# A helical minibinder against ribosomal protein bL9

The starting design is a 74-residue, three-helix minibinder that lays its first helix across a strand and a helix of large ribosomal subunit protein bL9 from *Buchnera aphidicola*. All structures and binding effects here are computed, not measured.

Target: MKVILISKVYNIGLIGDEVEVNAGYARNFLIPSGKAVIANKKNLDILHEQRKQKAQESYNKFVLSKAKAEKIKSLQPIIIFSKSGEGGKLFGSIGIRDIIKSIRILGIKLNKSDFKLPSGTLRTIGEHVVLFNPHKDVCENITLKIVSER

Starting design: YREYLSAVYTLMNASKDPEYRRRARATERLVRRLRRMEERGASSRRRERAIDRIERRIQQLLQRLEQIQAAESQ

Predicted structure:
């Protein structure tokens, strides 16, 4: 008897697997406990369409994140004007909020969680590298150039 | 003001195409004009119109840059 698993079943399979099992095991345990459904054409078609849609949604998120990363990389170095004193030290500091603010004007939607500052906030003029991580599978080093406004 | 100037300089460095760079320099002049308007206390309506023009120019630069990059990929 073929069934489709709707939860992980030890030694049988994972969610979404079509497996063949003893009919008694399916009728008396897997189906009544809600761990599987009968692998008929209707249920297979529904599950196939759901998996296709979820895969498409996940891929779309990855593609959008990758496109953002590539667009930012093509605009490197990102220029940030700031006030500085003697020796190239900034009067304040440049944080994630400041970086996002500068990039959003370029038409790229960003979240604070998308950027990481491995060295903390930036306090000097010159080139700096920050991490852009909008997706678990998308992680890029982005070069900033902090320029004195005076 | 600093955000717009930062954006224009970032875009100015993104391509060496002469027309693109001319458009970027023209946009820089608009941004610097906005700063002077703010220093003189220009009306809110005039500032909003200036900002709208700057934002439109930045979008045009971004579109042009995308075209240039697509051509370089072929």

On one side, binder R2, L5 and Y9 gather around target F81, while binder S6 and T10 hydrogen-bond to the strand's backbone. On the other, binder Y4, A7, L11 and L62 cover target I105 and L106. Salt bridges join binder R2 and R35 to target E149, and binder E3 to target K101. Each variant is built on and compared with the working design, the best one so far.

## The rim at target S74

By the model's reckoning, Q69→T binds about as well as the starting design. Q69, on the binder's third helix, only grazes target S74, and the shorter threonine has no lasting contact. Binder I58 settles against target I105, with no net benefit.

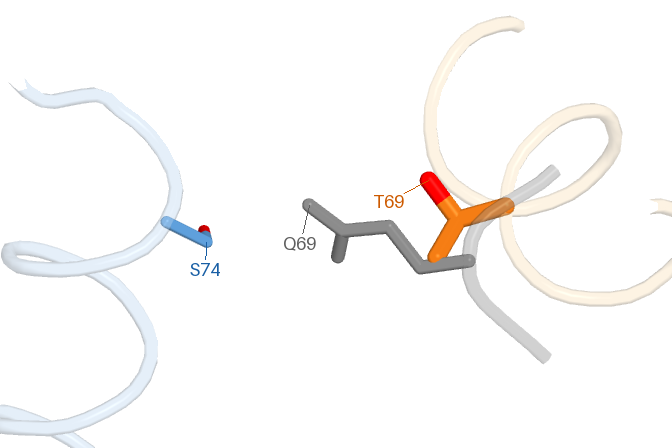
Q69→T near target S74, with the old side chain gray, the new one orange and target residues blue. Each close-up shows one of several predicted models, with close polar atoms joined by dashes; the discussion ignores those that don't recur across predictions.

The Q69→L complex is predicted to be about as tight as the starting one. Leucine also loses the brush with target S74, suggesting that this contact contributes little. Neither change is kept.

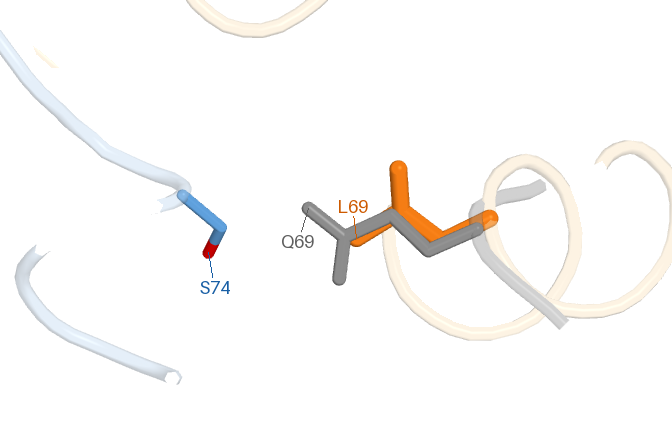
Q69→L near target S74.

## The strand and the neighboring helices

Next is S6→N, which the model expects to bind more tightly. This first-helix position keeps its hydrogen bond to the backbone of target F81. The longer asparagine also rests against target I79 and I80 and hydrogen-bonds to target S102. Bridging strand and helix apparently outweighs two losses: binder R2's close packing with target E149 and binder E3's salt bridge. This becomes the working design.

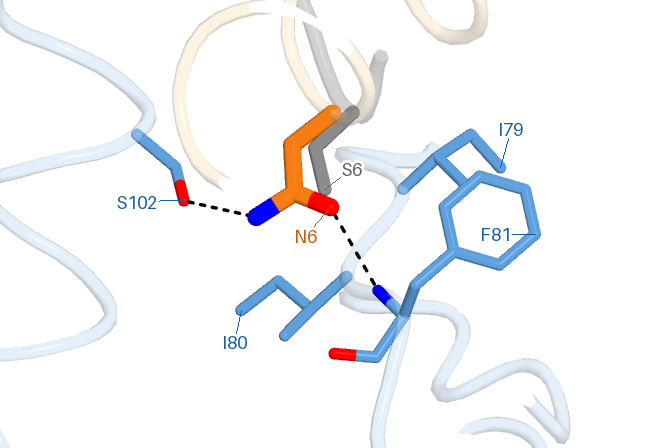
S6→N with target I79, I80, F81 and S102.

The model rates R2→L + E3→Q + Q69→L about level with the working design, which stays. Binder L2 touches target E149 without a salt bridge, Q3 keeps target I105 but leaves K101, and L69 is free of the target. The two charges seem dispensable in this combination.

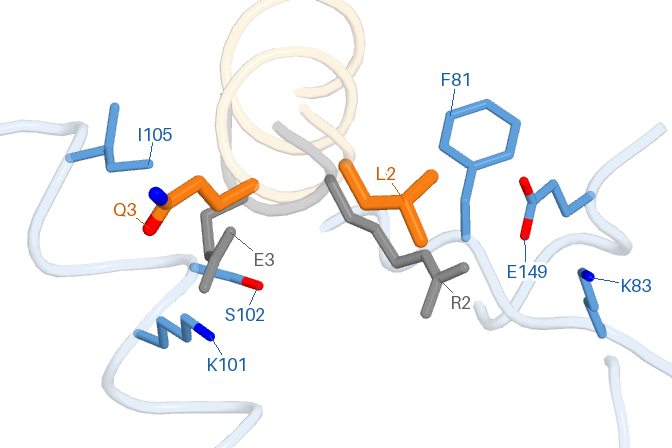
R2→L + E3→Q with target F81, K101, I105 and E149.

With L65→M, the modelled complex holds about as tightly as before. On the third helix, flexible methionine turns a glancing contact with target L75 into a fuller one, and binder T10 reaches target L106. The extra contact brings no clear gain, so L65 stays.

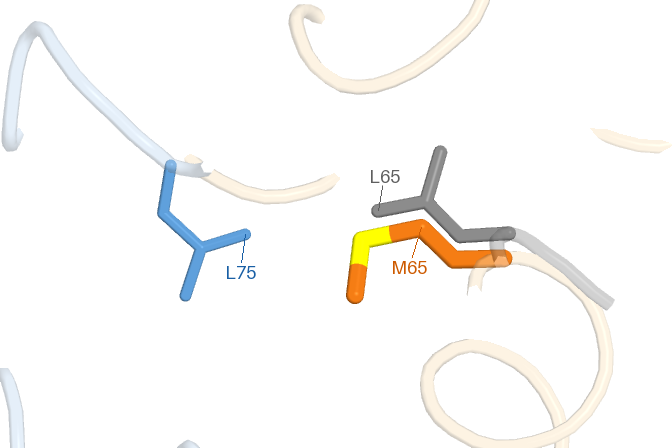
L65→M beside target L75.

For E3→I, the prediction is essentially no difference. Isoleucine keeps the contact with target I105 and gives up target K101, with which binder E3 already lacks a salt bridge. The change is not kept.

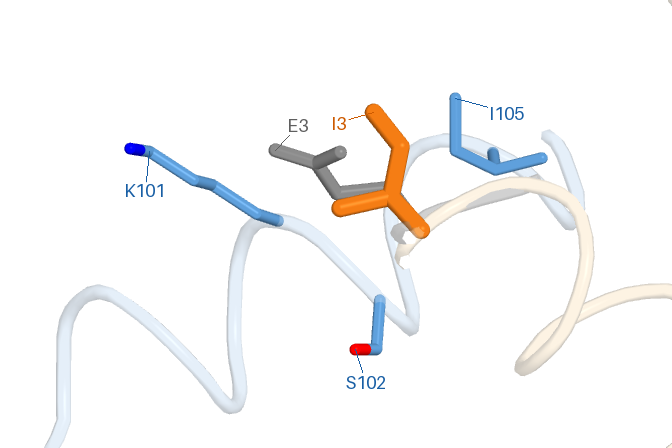
E3→I with target K101, S102 and I105.

By the model's estimate, L5→W + A7→Y + I58→Y is a far weaker binder. In the working design, L5 lies on target F81, A7 nestles against target I105 and L106, and I58 skims that same I105. The variant cannot be placed reliably, so its contacts are unknown. Tyrosine may overcrowd alanine's small space, but any of the three bulky rings could be responsible.

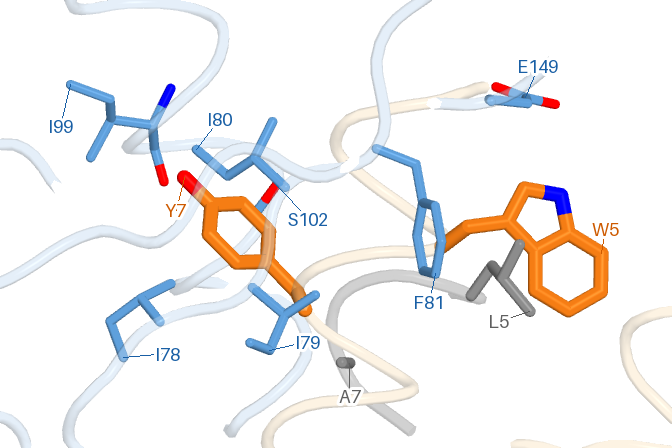
A7→Y + L5→W overlaid on the working design's pose, with target I78, I79, I80, F81 and S102.

The R2→M + N6→S + Q69→R complex is computed to be about as tight as the working design's, and is not adopted. Binder M2 touches target F81 and E149 without a salt bridge, and S6 gives up asparagine's added contacts. Binder R69, however, leans on target S74 and hydrogen-bonds to its backbone and side chain. Gains and losses may cancel.

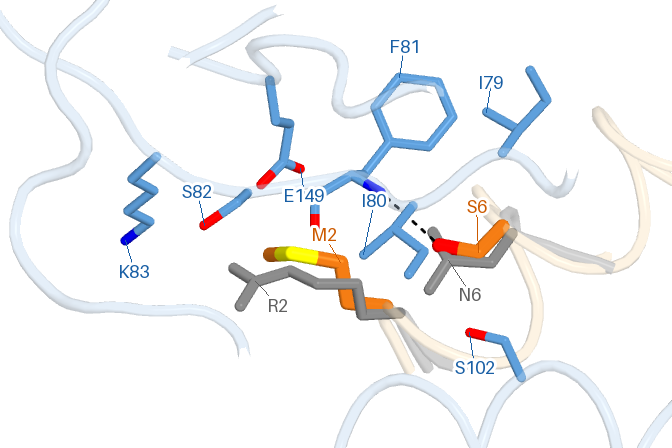
N6→S + R2→M with target I79, I80, F81, S102 and E149.

Then comes Y9→A + M12→F + Q69→R, predicted to bind more tightly. Binder A9 still touches target I79 and F81 without tyrosine's ring, while position 12 remains off the interface. The long R69 reaches target S74 and bonds to its backbone, and binder R2 slips off target F81. A closer fit at the strand or the new rim contact could explain the gain, though neither is isolated. All three changes carry forward.

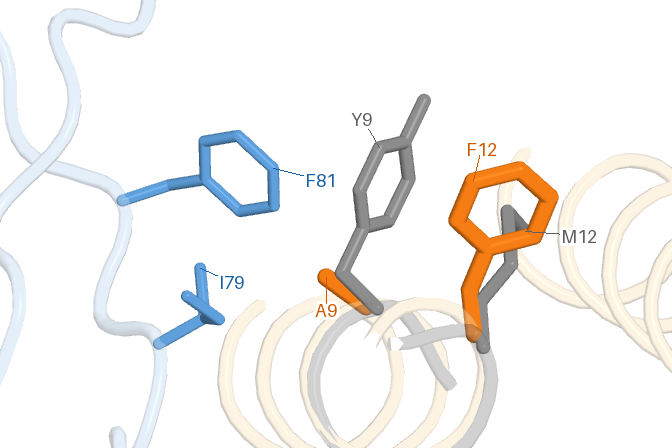
Y9→A + M12→F with target I79 and F81.

## Outlying positions and target E149

The model judges D17→N about as good a binder as the working design. Neither side chain at this loop position engages the target, which may be why removing the charge matters so little. D17 stays.

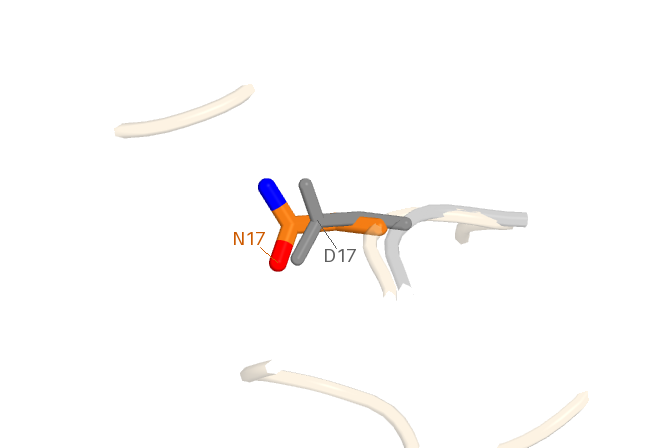
D17→N, with no target residue close enough to draw.

The Y1→A + E48→Q + R64→L complex is predicted to hold far more tightly. Position 1 is at the binder's tip and the others are on its third helix. None has a stable target contact before or after, so the contacts do not explain this large gain. All three join the working design.

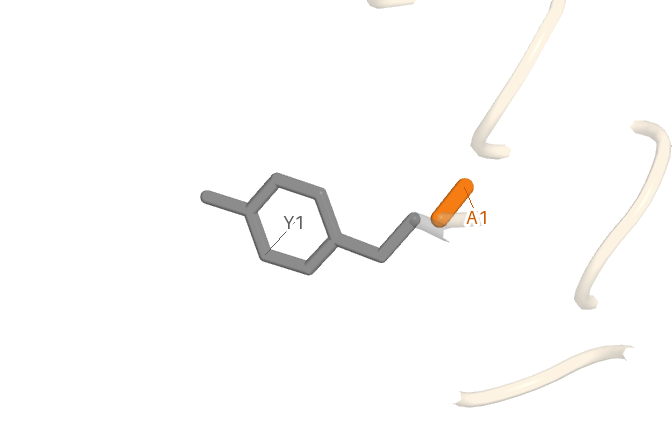
Y1→A, with no target residue close enough to draw.

For R35→E, the forecast is looser binding. R35 reaches from the binder's second helix to form a salt bridge with target E149. Glutamate loses that contact and carries the same charge as its former partner, the likely reason for the drop. R35 stays.

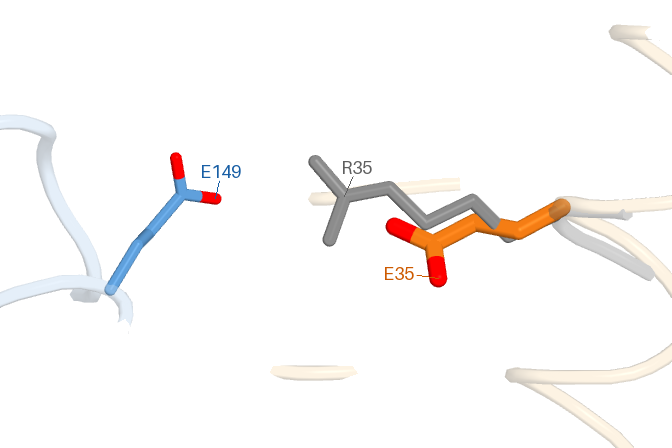
R35→E near target E149.

## The hydrophobic center and its borders

In the model, Y4→Q + T10→D + L62→M binds far more weakly. Beforehand, binder Y4 and L62 cover target I105 and L106, while T10 sits against target L75 and I78 and bonds to the backbone of I79. No trustworthy arrangement emerges for the variant. Burying a charged aspartate among these greasy side chains is a plausible cause, although the other changes may contribute.

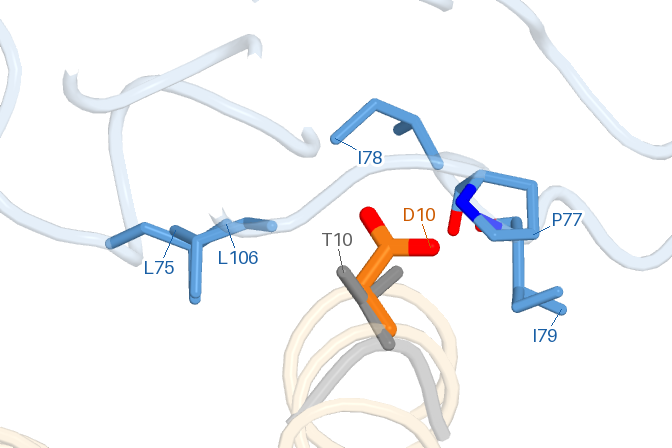
T10→D overlaid on the working design's pose, with target L75, P77, I78, I79 and L106.

The L5→V + A9→L + Q59→R complex is expected to be less tight, and is set aside. Binder V5 still meets target F81, L9 still meets target I79 and F81, and position 59 loses only a faint touch on target I105. Such similar contacts leave the cause unclear. Leucine's bulk or valine's poorer fit to a helix might matter.

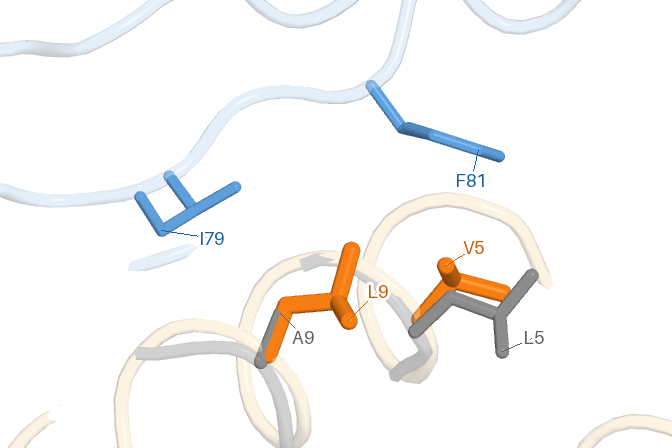
A9→L + L5→V with target I79 and F81.

For Y20→L + L61→A + R69→Q, the prediction is far looser binding. Binder Q69 keeps only the backbone hydrogen bond to target S74. Binder T10 gains contact with target L106 and binder E66 pairs with target K71, but these do not rescue it. Positions 20 and 61 stay off the target, so shrinking them might instead disturb the binder's own fold.

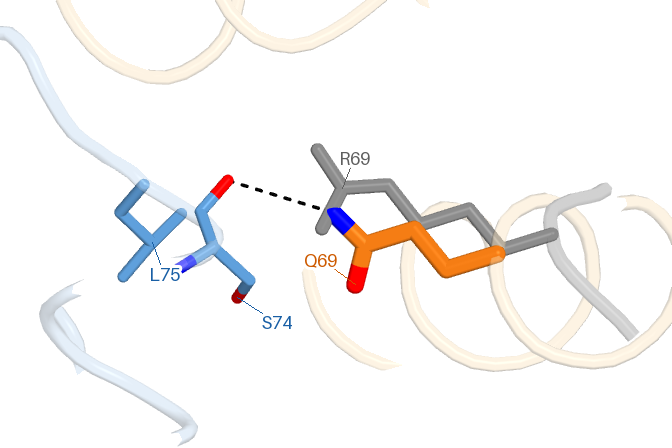
R69→Q with target S74 and L75.

By the model's reckoning, R2→Y + L5→N + L62→W is a much weaker binder. Binder Y2 trades the salt bridge with target E149 for a bond to the backbone of F81, and N5 puts a polar amide against that aromatic residue. Binder W62 shifts onto target K71 and L75, hydrogen-bonding to the backbone of L106 where leucine had made a nonpolar contact. The new bonds seem not to repay what is lost, though no single change can be blamed.

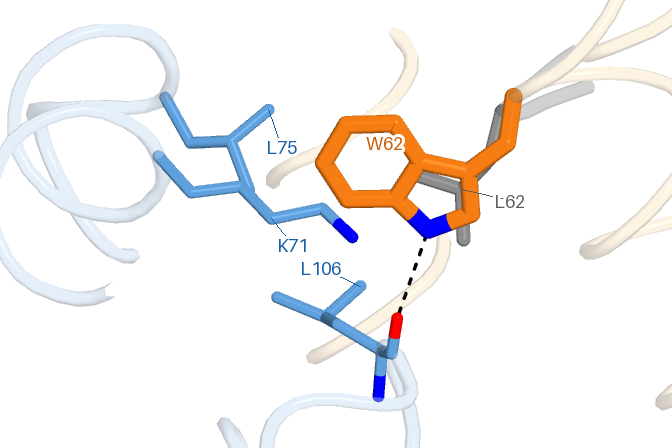
L62→W with target K71, L75 and L106.

The Q59→E complex is modelled as about equally tight, and the change is not kept. This third-helix glutamine only brushes target I105, so glutamate probably gives up little by losing the contact.

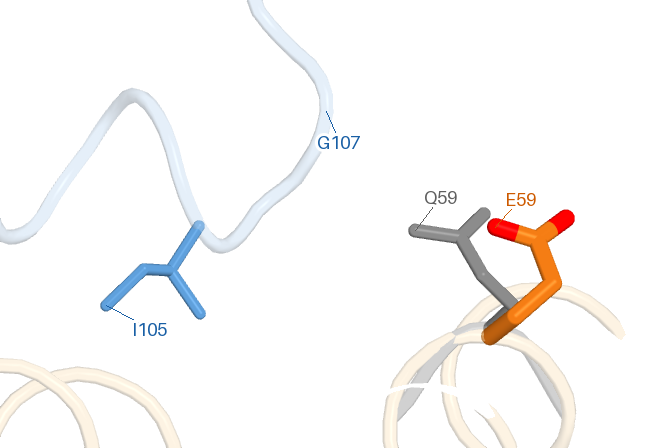
Q59→E near target I105 and G107.

## The whole interface

The best design overall: AREYLNAVATLFNASKDPEYRRRARATERLVRRLRRMEERGASSRRRQRAIDRIERRIQQLLQLLEQIRAAESQ

It carries Y1→A + S6→N + Y9→A + M12→F + E48→Q + R64→L + Q69→R. Its interface is confidently modelled, and it is predicted to bind far more tightly than the starting design.

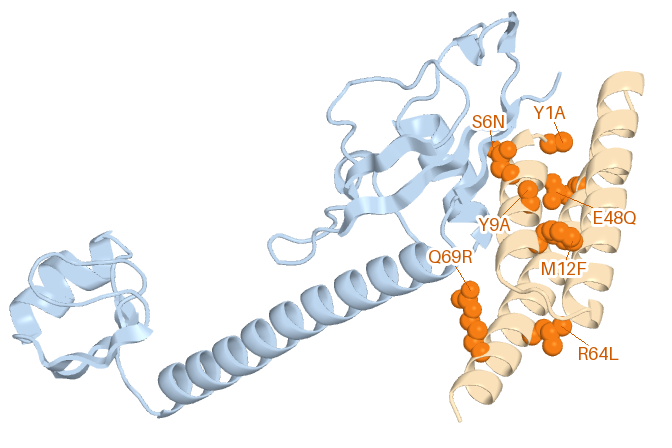
The final complex, with the target pale blue, the binder pale orange and side chains that differ from the start as orange spheres.

The predictions favor a largely nonpolar face with a few well-placed hydrogen bonds. Binder L5 and a small A9 cover the target strand around I79 and F81, while binder Y4, A7, L11, I58 and L62 cover target I105 and L106. Binder N6 and T10 bond to the strand's backbone. The clearest single-change evidence supports asparagine at 6, which also reaches target S102, and arginine at 35, opposite target E149. Arginine at 69 suits target S74, though it is only tested alongside other changes.

Binder positions 3, 17, 59 and 65 tolerate the substitutions tried. The predictions disfavor an acid at 35 and, less certainly because the changes come in groups, large rings at 5, 7, 58 or 62, a charge at 10, and smaller side chains at 20 and 61. They also reward attention beyond the contact surface, since A1, Q48 and L64 together bring a large predicted gain without any lasting contact with the target.